The target is dihydroneopterin monophosphate aldolase from Thermococci.

Target sequence: MKARIIYRASFDAAHAVKIEEWEELHGHTFSLEVVVEGEIKKGYVMDFLKLKKVVDGVVKELDHRNLNKIMDNPTTENIALWISERIRKNLPGDVKLKRLSLWEGNEFGVELEW

Starting nanobody, numbered sequentially along the chain: EVQLVESGGGVVQPGGSLRLSCAASGFTFSWYIMSWVRQAPGKGPEWVSEIFPGENIAFYADSVKGRFTISRDNSKNTLYLQMNSLRPEDTALYYCATDTPRPDGIDSSSQGTLVTVSS

Structure prediction before any mutation:
């Protein structure tokens, strides 16, 4: 039987985005939800504390940072993709990243699915 | 057959350094969180460090933080522990493990490599 386990985290960061022209640098609290899926074995999919360690380890690189110094054109979508790749690399091979949502404050969000 | 083979232990003076290796075979090494565990004479096992499959997320016991560095090379199926500023209380049998309960059931440990820190 498969199940999904969910972890939520947040971080504060600044970014400037280019659509047609660059906007001014501004800050947000970003809210992140990570959903991973695997088989239930020995009563669990993956240790919740291990999932927490992966996600927190990734977002720590972004927290209190200017994201324009970390990635090119840090749209909410590109930030979500950046996070997802680093989470995926650090999940056990029998656990898959299935969904990731990233919110910019309370109003705008991006959801990635696989 | 799952195998974990440690090497690099020895006798060193306090303040010295050693680098431990763990060669893995018989399973998909890159799928697993890998750990170093140590057992001092007359004591139970003590978790030392772990490293996640992506090679860039690692955690340490407070007793070794800042002195030990775990690493792995997934292309060589090898786990490492760089031990600096060694102290007499680091004297133990060191072994690598994949004792996380995983879907394929790999729950293995090894013979270990002995580290002795003494004058």

All structures here, and all verdicts on whether binding rises, falls or holds, are computed rather than measured.

What happens on swapping binder Gly54 to Ser?

Predicted binding is reduced relative to the starting design, the first incumbent. The Gly54 backbone hydrogen bonds to target Asn90 and to the backbone of target Lys89, whereas the mutant cannot be placed reliably. So close an approach may leave little room for a side chain.

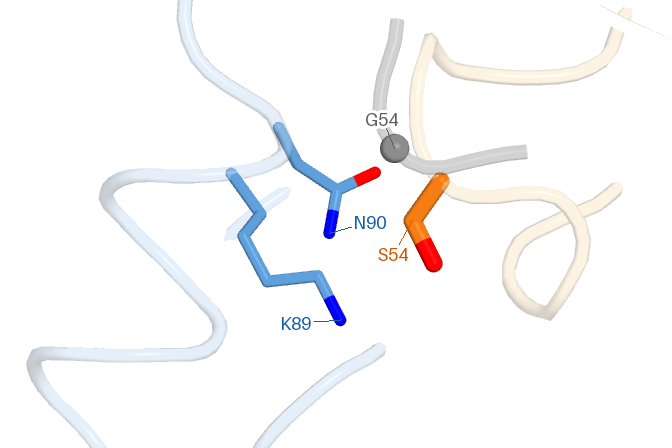
Binder Gly54 to Ser near target Lys89 and Asn90, with the old residue in gray, the new in orange and the target in blue. In every panel, a dashed line is a polar contact in that particular model; only those that persist from model to model count as bonds in the text.

How does binder Pro53 to Val fare?

The swap is predicted to be harmful. Pro53 rests against target Asn90, and with valine no dependable complex emerges. Valine is similar in size and also nonpolar, so the missing feature may be the ring that restrains the loop's backbone.

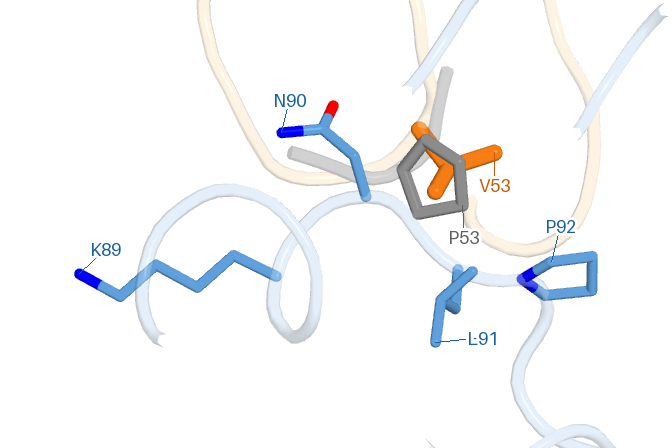
Binder Pro53 to Val beside target Lys89, Asn90, Leu91 and Pro92.

And binder Pro53 to Tyr?

Computed binding goes down. The mutant's position is too uncertain to show whether tyrosine replaces the packing on target Asn90. Together with the valine result, this suggests that proline's geometry matters more than added surface.

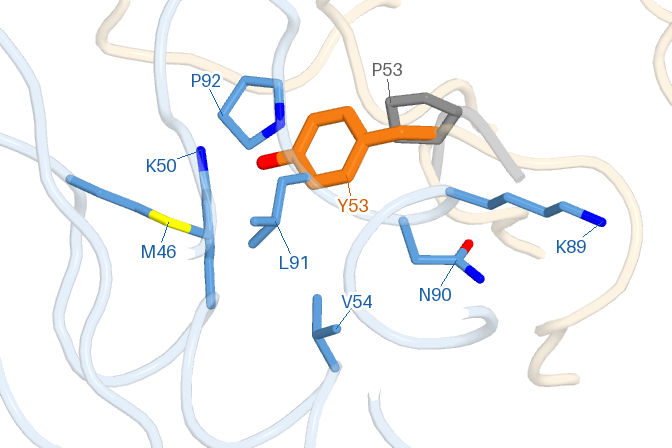
Binder Pro53 to Tyr with target residues including Met46, Val54 and Asn90.

What does swapping binder Ile57 to Ser do?

It is expected to reduce affinity. Ile57 lies against target Val54, Gly57 and Asn90, all in helices, and the mutant has no clear binding mode. Small, polar serine probably covers this partly nonpolar patch poorly.

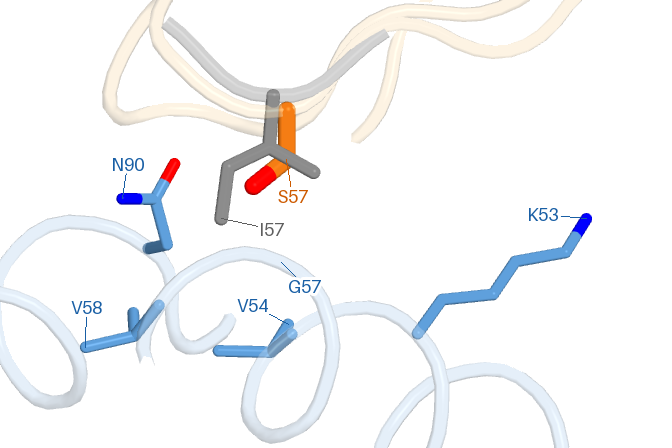
Binder Ile57 to Ser near target Val54, Gly57 and Asn90.

What if the binder takes both Gly54 to Asp and Phe59 to Asp?

The pair is computed to be unfavorable. In the incumbent, Gly54 bonds to target Lys89 and Asn90 while Phe59 leans on target Lys53; the mutant yields no trustworthy arrangement. Crowding at the glycine or loss of the aromatic ring could be responsible.

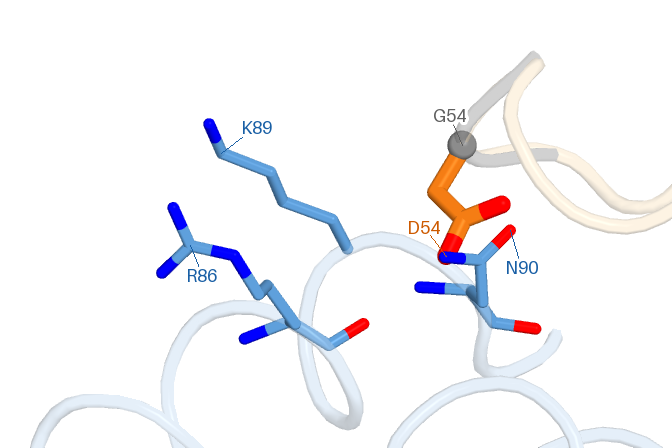
Binder Gly54 to Asp beside target Arg86, Lys89 and Asn90.

How about binder Gly54 to Glu with Pro103 to Tyr?

Predicted binding is reduced. Pro103 has no consistent target partner in the incumbent, and the mutant's contacts cannot be established. The earlier serine result casts suspicion on replacing Gly54, though the tyrosine may contribute too.

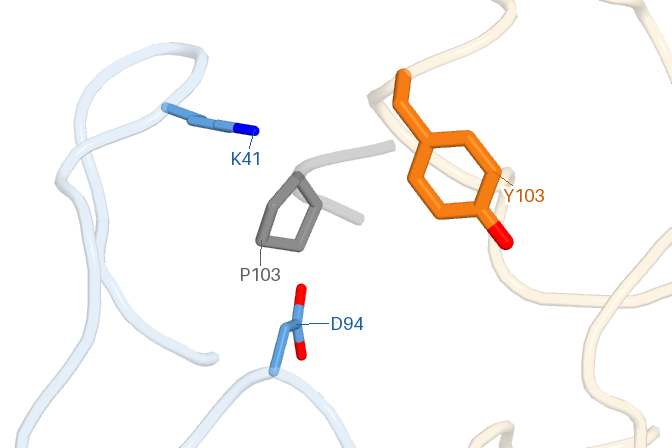
Binder Pro103 to Tyr near target Lys41 and Asp94.

What comes of binder Pro101 to Gly?

Computed binding goes up, and this mutant becomes the incumbent. Proline sits against target Tyr44, whereas glycine makes a backbone-to-backbone hydrogen bond with target Asp47. Binder Arg102 gains a hydrogen bond to the backbone of target Val45 and contact with target Val95, and binder Asp104 now meets target Lys41. Glycine has the flexibility and backbone NH that proline lacks, which may let the loop settle closer.

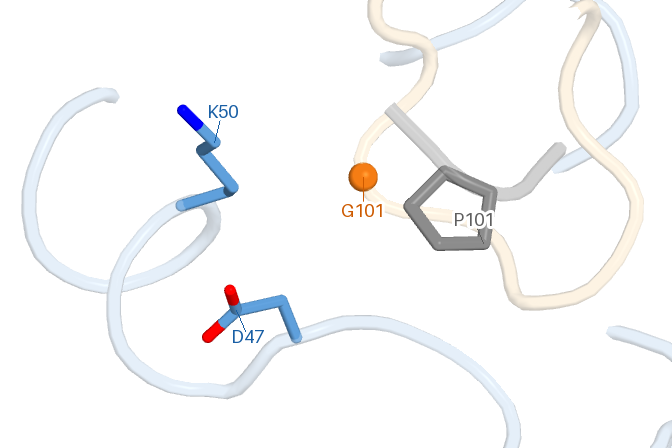
Binder Pro101 to Gly beside target Asp47 and Lys50.

What is the effect of binder Gly54 to Pro?

It is predicted to be very harmful. Glycine's backbone bonds to target Lys89 and Asn90 give way to an ill-defined complex. Proline adds bulk, restricts the backbone and cannot donate a backbone hydrogen bond, any of which could spoil this close fit.

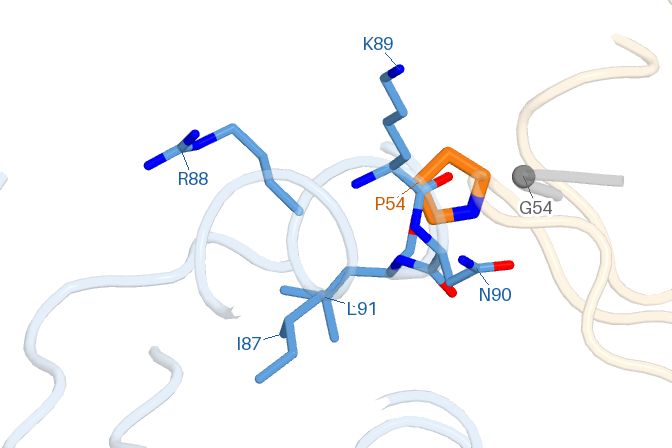
Binder Gly54 to Pro alongside target Ile87 through Leu91.

Where does binder Phe52 to Glu lead?

Computed binding falls sharply. Phe52 nestles among target Lys50, Lys53, Val54 and Asn90, and the mutant finds no convincing placement. Although glutamate complements lysine's charge, this spot seems to need a broad nonpolar face against the valine and the lysines' hydrocarbon stems.

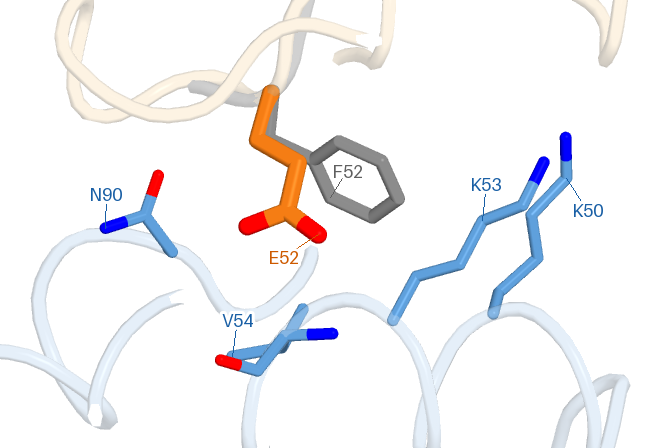
Binder Phe52 to Glu among target Lys50, Lys53, Val54 and Asn90.

How do binder Glu50 to Asp and Ile57 to His do together?

They are expected to reduce affinity greatly. The incumbent's Glu50 forms salt bridges with target Lys50 and Lys53, and its Ile57 covers the patch around target Val54. The mutant's geometry is unresolved. Aspartate may be too short and histidine too polar or flat, but their effects cannot be separated.

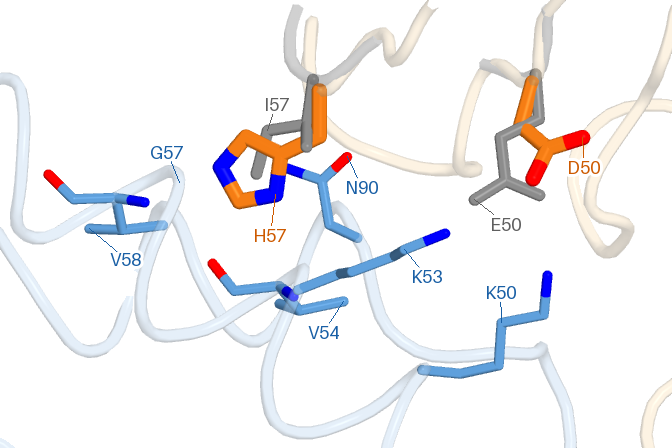
Binder Glu50 to Asp and Ile57 to His near target Lys50, Lys53, Val54 and Asn90.

What about binder Phe59 to Tyr with Gly105 to Glu?

Predicted binding is improved, and both swaps are carried forward. Tyr59 keeps the ring against target Lys53 and adds a hydrogen bond to that residue's backbone, presumably through its hydroxyl. Binder position 105 has no lasting target contact in either form. Elsewhere, binder Asn56 gains a hydrogen bond to target Glu61, binder Arg102 loses touch with target Val95, and binder Asp104 leaves both target Lys41 and the like-charged target Asp94. Tyrosine's new bond is a plausible cause, though this pair alone cannot establish it.

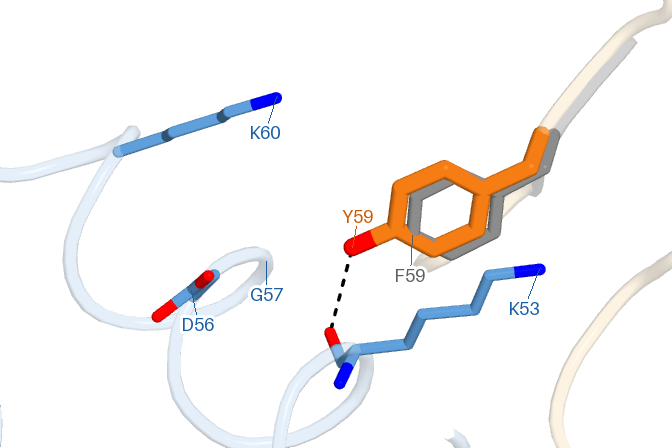
Binder Phe59 to Tyr beside target Lys53, Asp56, Gly57 and Lys60.

What results from binder Ile57 to Asn plus Arg102 to Lys?

The combination is computed to be strongly unfavorable. In the incumbent, Arg102 makes a salt bridge with target Asp94, hydrogen bonds to the backbones of target Glu39 and Val45, and lies against target Lys41 despite their shared charge. No reliable structure emerges for the mutant. Lysine probably cannot reproduce arginine's spread of bonds, while asparagine brings a polar group to the patch around target Val54; either could explain the drop.

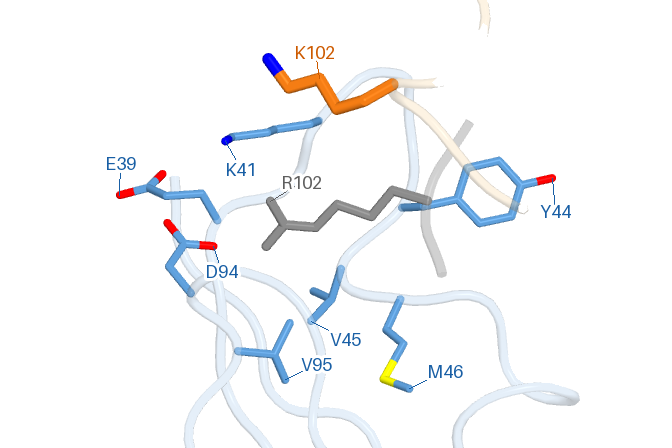
Binder Arg102 to Lys near target Glu39, Lys41, Val45 and Asp94.

How does the binder respond to Glu55 to Gly?

The swap is predicted to be helpful and joins the incumbent. Both residues only graze target Asn90, so direct contact does not explain the gain. Binder Arg102 regains target Val95, while binder Asn56 loses its bond to target Glu61. Glycine may simply make the loop's turn easier.

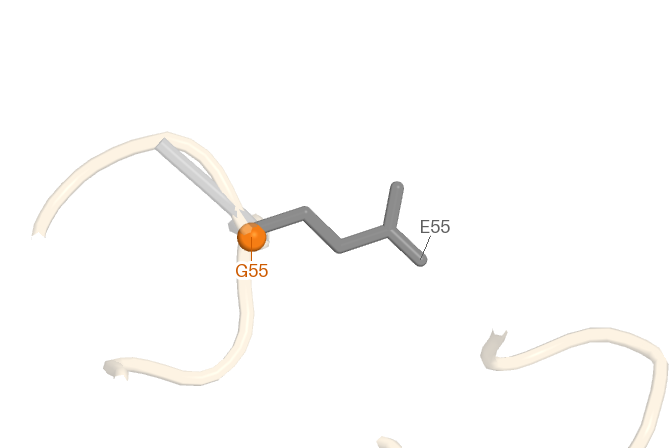
Binder Glu55 to Gly, with no target residue near enough to draw.

What does binder Trp31 to Asn bring?

It is expected to enhance affinity, so it is kept. Either residue rests on target Gly93 and forms a backbone-to-backbone hydrogen bond with it. These unchanged contacts leave the improvement unexplained, but suggest that the large ring is unnecessary.

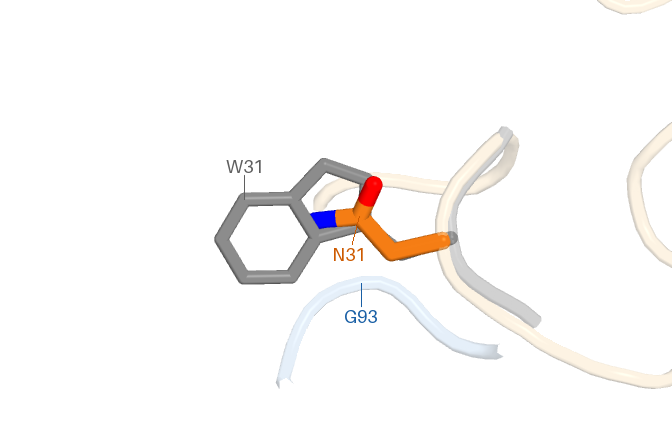
Binder Trp31 to Asn next to target Gly93.

What happens with binder Tyr59 to Phe?

Computed binding goes down. The ring still presses on target Lys53, but the hydrogen bond to its backbone disappears. Because binder Glu105 stays in place, this mutant isolates the hydroxyl and supports its part in the earlier paired gain.

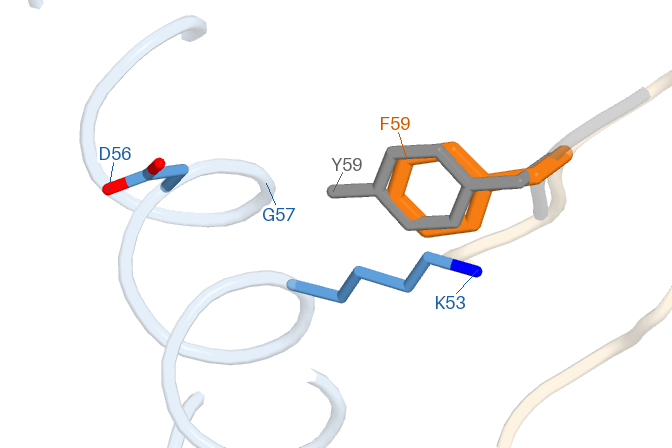
Binder Tyr59 to Phe beside target Lys53, Asp56 and Gly57.

How does a binder with Phe52 to Val and Ile57 to Leu compare?

Predicted binding is much reduced. Both original residues bear on target Val54 and Asn90, and it is unclear where the mutant would sit. The replacements remain hydrophobic, so size and shape probably matter: valine is smaller than phenylalanine, and leucine branches differently from isoleucine. Neither swap can be blamed alone.

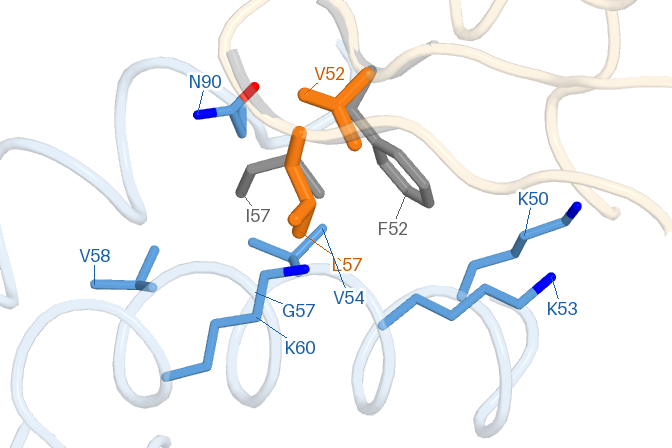
Binder Phe52 to Val and Ile57 to Leu near target Lys50, Lys53, Val54, Gly57 and Asn90.

And binder Gly55 to Leu?

This is computed to be unfavorable. Leucine, like glycine, only brushes target Asn90, while binder Ile33 loses its packing against target Lys50. With glycine ahead of both glutamate and leucine, backbone freedom seems a likelier explanation than charge.

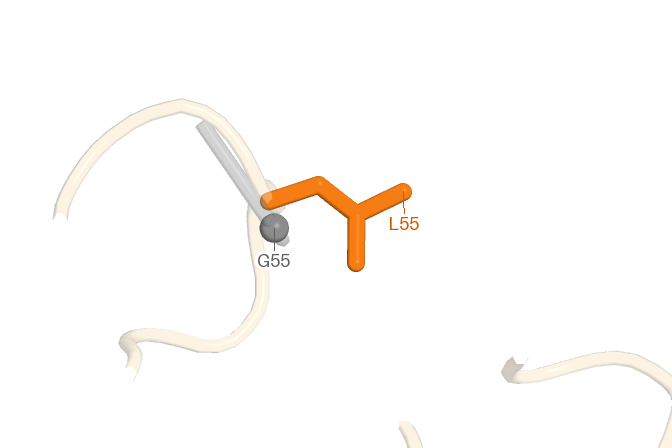
Binder Gly55 to Leu, with no target residue in drawing range.

The best design overall carries Trp31 to Asn, Glu55 to Gly, Phe59 to Tyr, Pro101 to Gly and Gly105 to Glu. Its predicted binding is greatly improved over the start, and its interface is modelled with confidence.

Final sequence: EVQLVESGGGVVQPGGSLRLSCAASGFTFSNYIMSWVRQAPGKGPEWVSEIFPGGNIAYYADSVKGRFTISRDNSKNTLYLQMNSLRPEDTALYYCATDTGRPDEIDSSSQGTLVTVSS

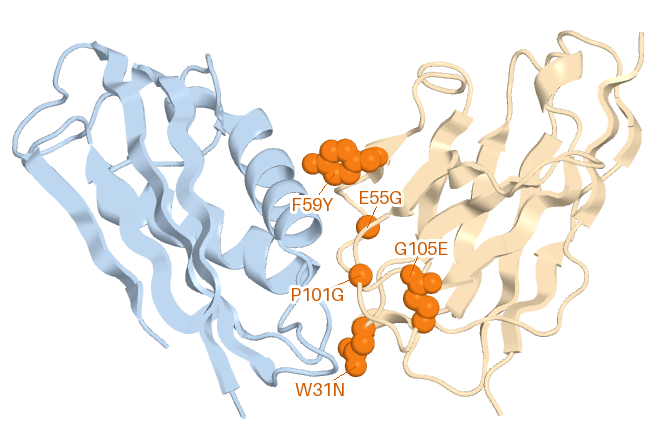
The final complex, with the target in pale blue, the binder in pale orange and side chains that differ from the start as orange spheres.

Against the target's helices, the predictions favor closely fitted nonpolar side chains: binder Phe52 and Ile57 over target Val54 and Asn90, with binder Ile33 on target Lys50. Acidic groups flank them, binder Glu50 pairing with target Lys50 and Lys53, and binder Asp99 with target Lys50. At binder position 59, tyrosine supplies both a ring and a hydrogen bond for target Lys53. Beside target Lys89 and Asn90, the favored binder loop runs Pro53, Gly54, Gly55 and Asn56.

Against the target's loops, the predictions favor binder Asn31 at target Gly93, and a flexible binder Gly101 ahead of Arg102, which reaches target Asp94 and nearby backbone. In the binder, they argue against any side chain at position 54, replacing Pro53, adding bulk at 55, or making 52 or 57 polar. Even conservative swaps at binder positions 50, 52, 57 and 102 call for caution, although these were tried only in pairs.